# A nanobody against a Paenibacillus thioredoxin

The target is a thioredoxin family protein from Paenibacillus yanchengensis.

Target sequence: MSVVVLTESNFYSTIGTGVALVDFWAPWCGPCLIQLDVTEELDTEMGDDVVFGKVNIDEELDFVIELGVNAIPTIIIFKNGQPVDTMSGILSKAVLKQKLDSYL

Starting nanobody, numbered sequentially along the chain: DVQLQESGGGLVQAGGSLRLSCAASGSIDGFRFMGWWRQAPGKEREFVARINGRKTEKLADSVKGRFTISIDSAENTLALQMNRLKPEDTAVYYCFAGDFTFYWGQGTQVTVSS

Predicted starting complex, target first:
Amino acid sequence: MSVVVLTESNFYSTIGTGVALVDFWAPWCGPCLIQLDVTEELDTEMGDDVVFGKVNIDEELDFVIELGVNAIPTIIIFKNGQPVDTMSGILSKAVLKQKLDSYL
Amino acid sequence: DVQLQESGGGLVQAGGSLRLSCAASGSIDGFRFMGWWRQAPGKEREFVARINGRKTEKLADSVKGRFTISIDSAENTLALQMNRLKPEDTAVYYCFAGDFTFYWGQGTQVTVSS
Repeated sequence: MSVVVLTESNFYSTIGTGVALVDFWAPWCGPCLIQLDVTEELDTEMGDDVVFGKVNIDEELDFVIELGVNAIPTIIIFKNGQPVDTMSGILSKAVLKQKLDSYL
Repeated sequence: DVQLQESGGGLVQAGGSLRLSCAASGSIDGFRFMGWWRQAPGKEREFVARINGRKTEKLADSVKGRFTISIDSAENTLALQMNRLKPEDTAVYYCFAGDFTFYWGQGTQVTVSS
């Protein structure tokens, strides 16, 4: 399991069932790169139970704004295609793991 | 805090032109994204045009060939030149600027009469 590259075209089909964590980032955003490392680690540990995806806002800005994202880094957790948690800033692996476990 | 202020909206007949301007309280050259979104009554906010800091431009298909986005570094403003306006261009136009955080202006009304 590796973190899925999400675009508007594959977003809803990818996160539509179960629990998904989506990491909104940009290549020029240093804090986002730190957060992506955490997301990759979580995918290694929980990827059988949780779908992990990432959206590059440089390529998907219009869609990202439609989703209600107003800052990066941002993580949104989805359950069965519905957003259940939106978190901005850098979040630790422990915090994210606990939140993901609570939605499983 | 970044403050964005739009100007240049108004009423215009179909086929006419308007130029919107957006002034920023900080240096406009420092943002990764700058652009314009619009919202017609009863509709969701939709993308119109944006420019990345490298001056890479993107326009919505519905305005391509009619609208031009530009940055005036000397005046510290973002501009939207709107030509051959149509009634369906009627909306509140919002200036957008972003890097880690996304900032919106208050909006300026553009009304295109037939």

All structures and changes in binding described here are computer predictions, not laboratory measurements.

## The loops around the target's W28

Variant 1. The binder's R32 (CDR1) rests against the target's W28, F96 (CDR3) lies on the target's helical L61 and I65, and D99 (CDR3) grazes W28 and I72. What does R32→Q/F96→Y/D99→L do to the starting design?

Result: It is predicted to impair binding, and no reliable complex emerges. Tyrosine may bring an unwelcome hydroxyl to a nonpolar patch, but any of the three mutations could be responsible.

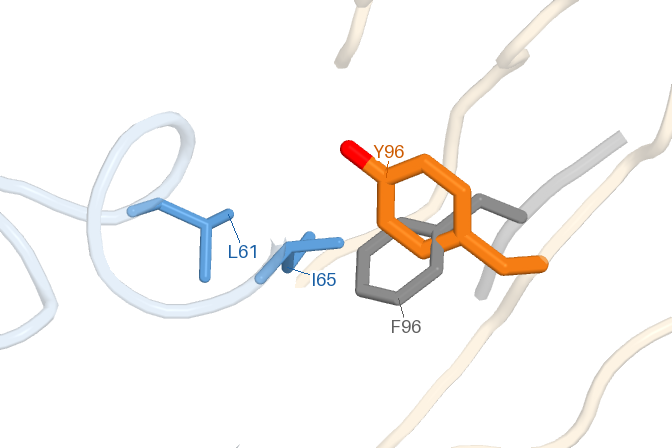
F96→Y beside the target's L61 and I65, with the old side chain gray, the new one orange and target residues blue. Here and below, any dashes link polar atoms that lie close in one sampled model; the text goes by what most predictions agree on, which may be fewer bonds.

Variant 2. The binder's T101, in CDR3, only brushes the target's N70 and A71. What happens when it changes along with the W28 contact, in R32→L/T101→S?

Result: Computed binding goes down, and the nanobody's placement is uncertain. A positive side chain can be attracted to a tryptophan ring, an interaction leucine cannot offer, though the serine may also matter.

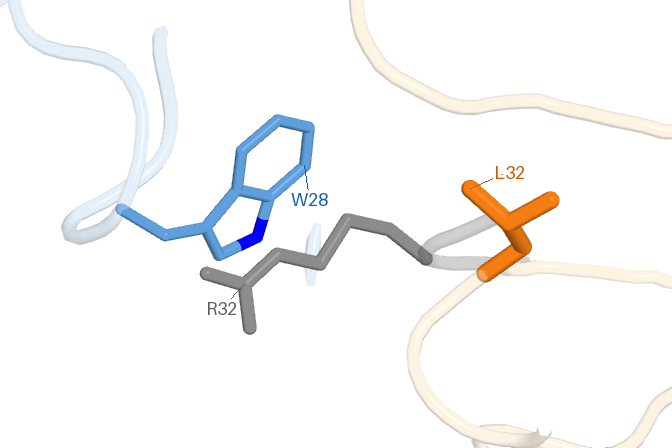
R32→L near the target's W28, with the variant laid onto the earlier design's pose.

Variant 3. The binder's F102 (CDR3) contacts the target's I57, L61, V69 and N70, and its backbone hydrogen-bonds to that of N70. With R32 still on W28, how does R32→A/F102→D compare?

Result: It scores below the starting design, with no dependable pose. Aspartate would put a charge among mostly nonpolar residues, a likely cost on top of shortening residue 32.

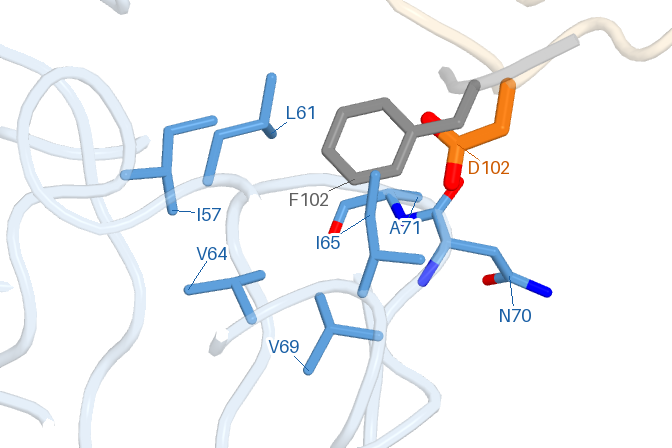
F102→D, laid onto the earlier design's pose, among the target's I57, L61, V64, I65, V69, N70 and A71.

Variant 4. The binder's F100 (CDR3) sits against the target's W28 and C29 and forms a backbone hydrogen bond with I72. R32 touches W28, and T101 skims N70 and A71. What is the effect of R32→T/F100→W/T101→N?

Result: The modelled interaction gets weaker, and its geometry is unresolved. Tryptophan may be too bulky beside C29, or threonine may be a poor partner for W28.

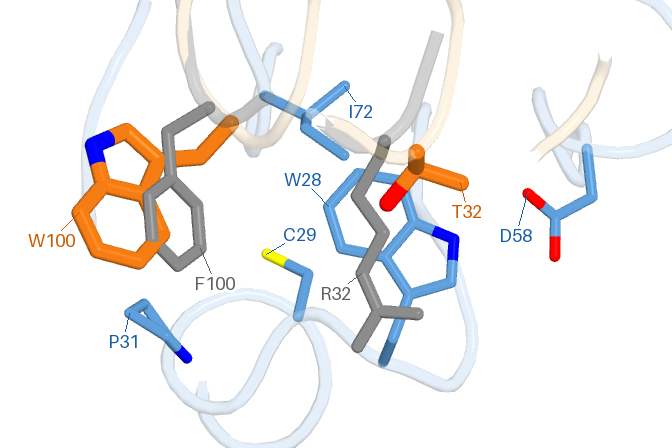
F100→W and R32→T with the target's W28, C29, P31, D58 and I72.

Variant 5. The binder's R50 (CDR2) leans on the target's L61 and forms a salt bridge with D62, while F100 covers W28 and C29. How does R50→P/F100→Y fare?

Result: The pair is predicted to be harmful, leaving no trustworthy pose. Proline cannot make the salt bridge and could distort the binder's strand, so the tyrosine's part is unclear.

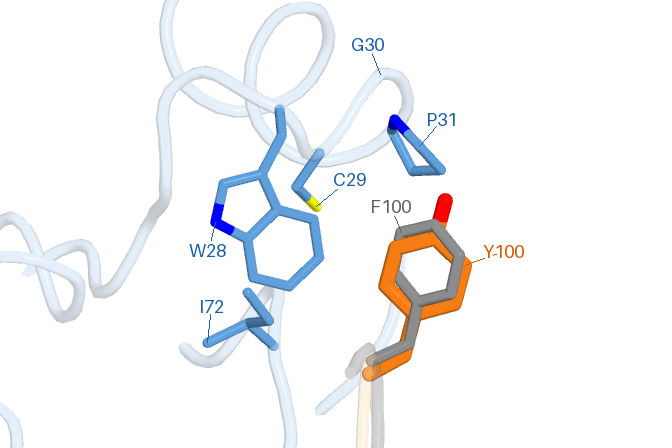
F100→Y with the target's W28, C29, G30, P31 and I72.

Variant 6. The binder's R32 lies on the target's W28, and D99 sits at the fringe of W28 and I72. What follows from R32→K/D99→A?

Result: Computed binding goes up, and this variant becomes the template, the design that further mutations build on. K32 keeps the W28 contact, and A99 now settles against that residue too. Lysine preserves the positive charge, while alanine probably suits the ring better than a carboxylate does. Their separate contributions are unknown.

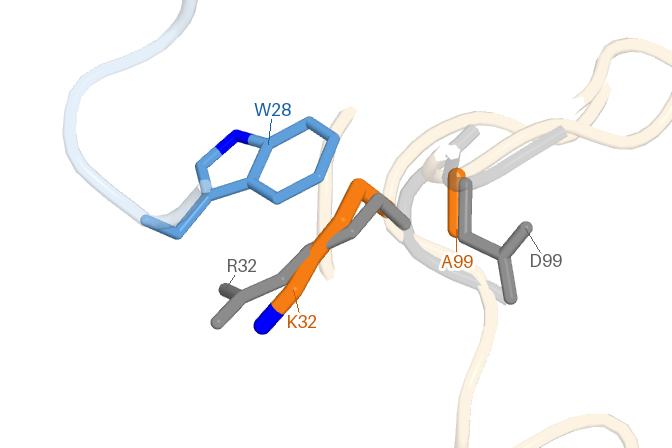
D99→A and R32→K beside the target's W28.

## The surface around the target's I57 and L61

Variant 7. The binder's F33 (CDR1) spans the target's W28, I57, D58 and L61, and F102 meets I57, L61, V69 and N70. What does F33→T/F102→K do to the template?

Result: It is predicted to impair binding severely, and no convincing complex forms. Replacing both rings with more polar side chains probably leaves I57 and L61 poorly covered.

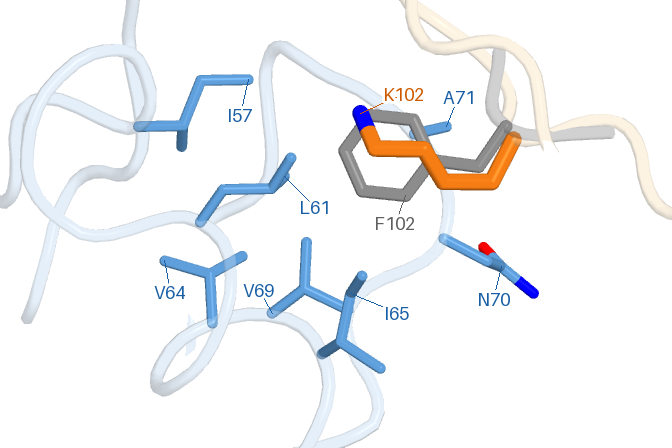
F102→K, laid onto the earlier design's pose, with the target's I57, L61, V64, I65, V69, N70 and A71.

Variant 8. The binder's F33 and F102 both touch the target's I57 and L61, and K58 (CDR2) forms a salt bridge with the target's D62. How does F33→Y/K58→L/F102→Y compare?

Result: It scores far below the template, and the binding mode is uncertain. The rings survive, but their new hydroxyls may be hard to accommodate on this nonpolar surface. Removing the salt bridge is another possible cause.

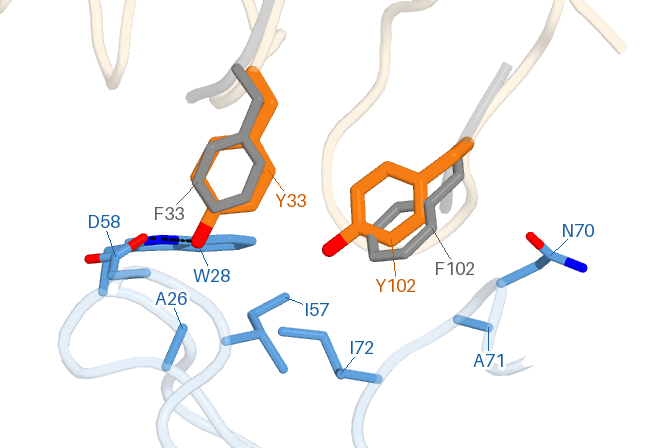
F102→Y and F33→Y with the target's A26, W28, I57, D58, N70, A71 and I72.

Variant 9. The binder's F96 covers the target's L61 and I65, whereas T101 lightly touches N70 and A71. What is expected of F96→E/T101→N?

Result: The modelled interaction weakens, with no reliable placement. Glutamate is the likelier cause, since it sets a negative charge against aliphatic side chains and near the target's acidic D62.

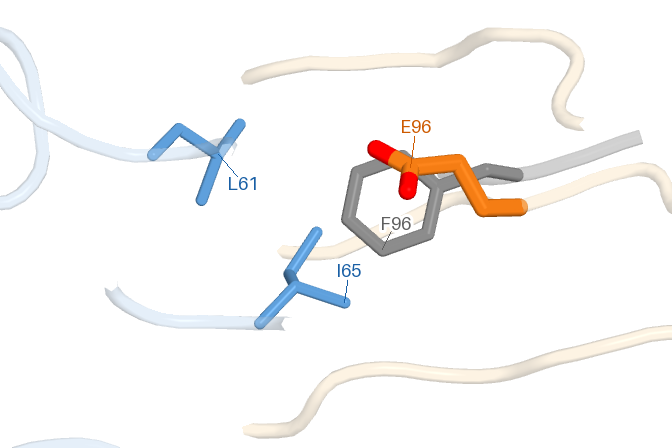
F96→E beside the target's L61 and I65.

Variant 10. In the template, the binder's R50 only grazes the target's L61 and D62, as T101 does N70 and A71. What comes of R50→S/T101→V?

Result: Computed binding drops. S50 has no lasting contact with the target, V101 remains peripheral, and the binder's F102 loses its contact with L61. Arginine may contribute more than its light touch suggests, though the valine could also have shifted its neighbour F102.

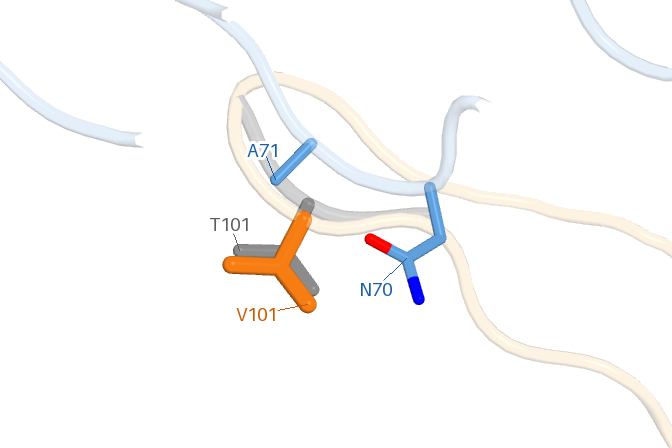
T101→V near the target's N70 and A71.

## CDR1, CDR2 and the target's C29 region

Variant 11. The binder's K32 touches the target's W28, F33 reaches W28, I57, D58 and L61, and F100 lies against W28, C29 and P31. How does K32→N/F33→G/F100→Y fare?

Result: It is predicted to be very harmful, and the complex is poorly defined. Glycine removes a whole nonpolar side chain and asparagine removes the charge beside W28, so CDR1 plausibly loses much of its hold. The tyrosine again cannot be judged alone.

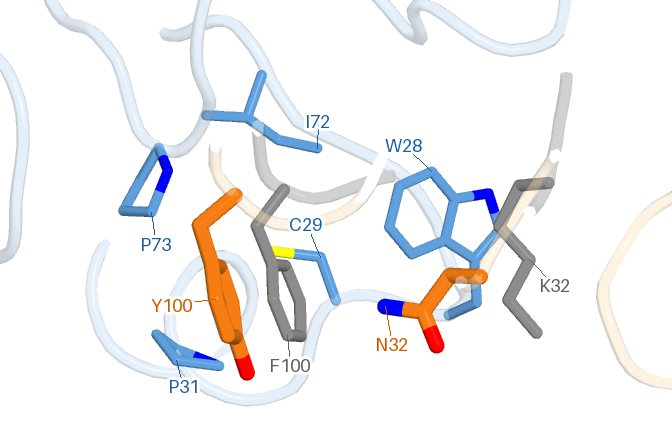
F100→Y and K32→N with the target's W28, C29, P31, I72 and P73.

Variant 12. Next to the binder's F33, which contacts the target's W28, I57, D58 and L61, is M34, with no persistent target contact. What does F33→I/M34→L do?

Result: It is predicted to improve binding and becomes the template. I33 retains only the L61 contact, and L34 stays off the target. The contacts do not explain the gain. A compact nonpolar residue may fit position 33 better, or leucine may steady the nanobody from within.

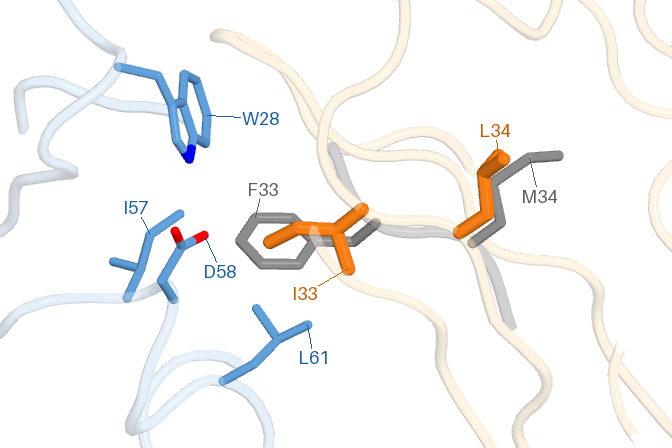
F33→I and M34→L with the target's W28, I57, D58 and L61.

Variant 13. In the binder's CDR2, N52 hydrogen-bonds to the backbone of the target's D58, and T56 makes no regular contact. F100 rests on the target's W28, C29 and P31. What is the effect of N52→I/T56→D/F100→L?

Result: The modelled interaction gets stronger, and all three mutations are carried forward. I52 lies against D58 in place of the hydrogen bond, and D56 stays clear of the target. L100 touches C29 and keeps the backbone bond to I72.

Elsewhere, the binder's I33 gains W28 and I57, its framework W37 hydrogen-bonds to the target's D62, and F102 loses L61. This suggests that the nanobody reseats itself, although no single mutation can be credited.

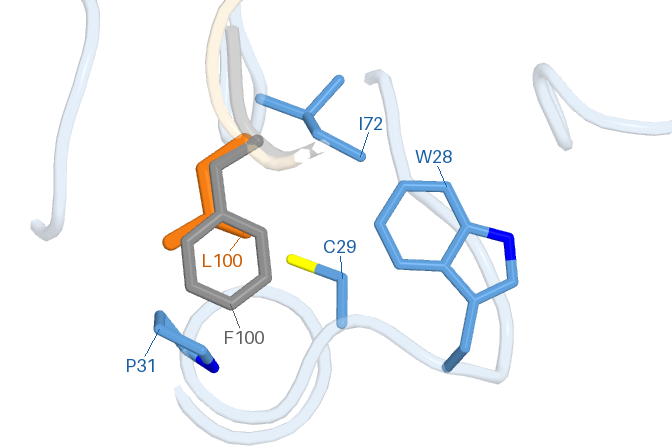
F100→L with the target's W28, C29, P31 and I72.

## CDR3 between the target's helix and N70 loop

Variant 14. The binder's R50 now rests on the target's L61, F96 covers L61 and I65, and A99 just reaches W28 and I72. How does R50→I/F96→I/A99→V compare?

Result: Computed binding falls sharply, and no credible pose remains. All three replacements are nonpolar, so that property alone seems insufficient. Their branching close to the backbone may fit poorly, and isoleucine may not cover the helix as phenylalanine does.

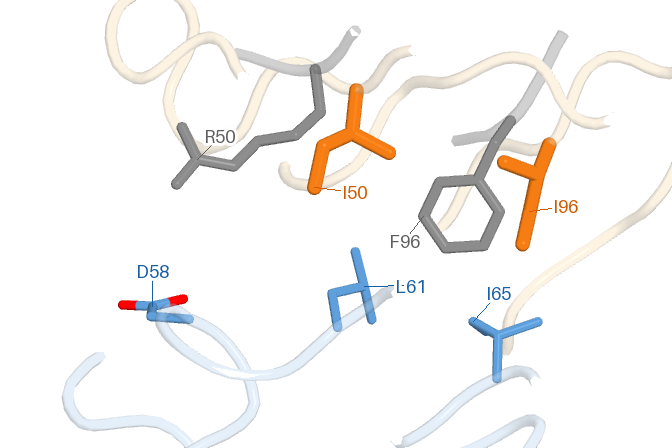
F96→I and R50→I with the target's D58, L61 and I65.

Variant 15. The binder's G30 (CDR1) and G98 (CDR3) have no stable target contacts, and T101 brushes the target's N70 and A71. What happens with G30→S/G98→A/T101→N?

Result: The combination is predicted to be helpful and becomes the template. S30 and A98 remain off the target and N101 stays marginal, but F102 gains a contact with the target's A71. Replacing glycines may stiffen the loops in a suitable shape. T101→N also appears in variants 4 and 9, so their losses probably owe more to the accompanying mutations.

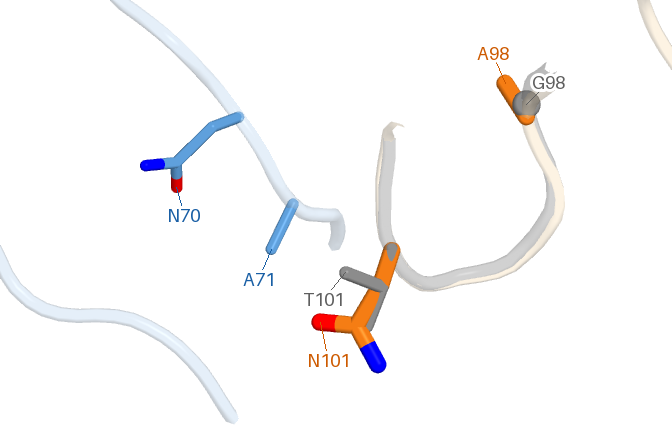
T101→N and G98→A with the target's N70 and A71.

Variant 16. The binder's F102 now contacts the target's I57, V69, N70, A71 and I72, while A99 skims W28 and I72. What does A99→V/F102→G do?

Result: It scores well below the template, and the nanobody has no clear placement. Glycine could still make the backbone bond to N70, but it leaves nothing to fill the ring's space. Valine, also present in variant 14, may add crowding.

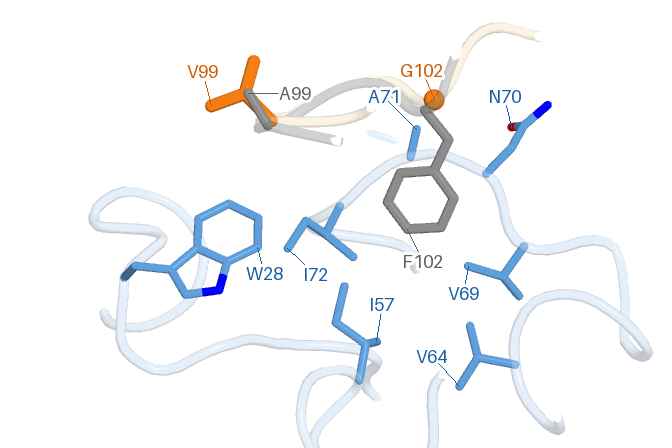
F102→G and A99→V with the target's W28, I57, V64, V69, N70, A71 and I72.

Variant 17. The binder's K32 lies on the target's W28, N101 grazes N70 and A71, and F102 sits between I57 and the loop from V69 to I72. How does K32→I/N101→L/F102→W fare?

Result: The modelled interaction becomes much weaker. I32 still touches W28, and L101 remains peripheral. W102 keeps the backbone bond to N70 and adds the target's L61, V64 and I65, but gives up I72. The binder's L100 picks up I72, while I33 loses I57.

Broader contact therefore does not guarantee better predicted binding. The larger ring may displace its neighbours, or the lost charge at position 32 may matter.

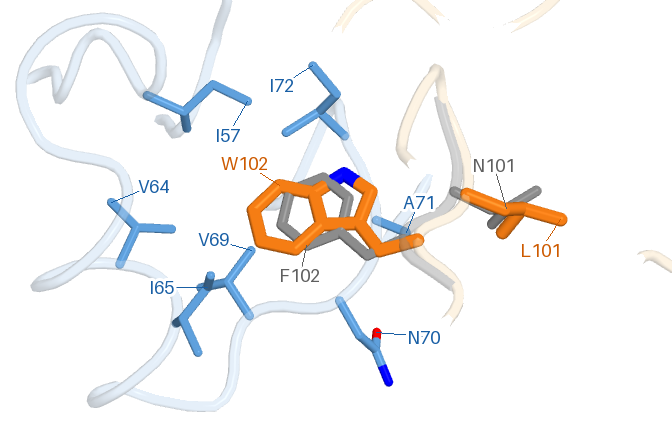
F102→W and N101→L with the target's I57, V64, I65, V69, N70, A71 and I72.

## What this target wants from a binder

The best design is variant 15, which has a confidently modelled interface and far better predicted binding than the start. It carries G30→S/R32→K/F33→I/M34→L/N52→I/T56→D/G98→A/D99→A/F100→L/T101→N.

Final sequence: DVQLQESGGGLVQAGGSLRLSCAASGSIDSFKILGWWRQAPGKEREFVARIIGRKDEKLADSVKGRFTISIDSAENTLALQMNRLKPEDTAVYYCFAAALNFYWGQGTQVTVSS

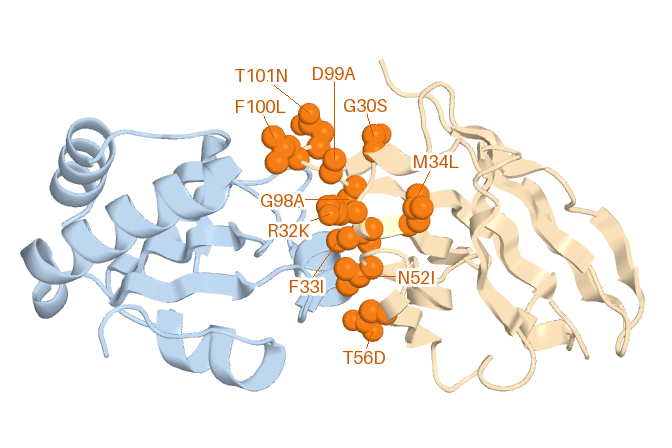
The whole final complex, with the target pale blue, the binder pale orange and the side chains that differ from the start as orange spheres.

The predictions favor nonpolar side chains of the right shape, supported by backbone hydrogen bonds from the binder's L100 to the target's I72 and from F102 to N70. The binder's F102 fills the space between the target's I57 and the V69–I72 loop. Its F96 and framework W37 cover the target's L61 and I65, with W104 also on I65 and W37 hydrogen-bonding to D62. Phenylalanine is favored at both 96 and 102, since every variant replacing either has lower computed binding.

Around the target's W28, the favored binder has a positive residue at 32, a small alanine at 99, and isoleucine at 33 reaching across to I57 and L61. Leucine at 100 suits the target's C29, and isoleucine at 52 rests on D58.

The predictions argue against charges or hydroxyls at binder positions 33, 96 and 102, glycine at 33 or 102, larger rings at 100 or 102, and valine or leucine at 99. They also disfavor removing the positive charge at 32 or replacing R50. Every variant combines mutations, so these preferences are inferences from patterns, with no individual effect isolated.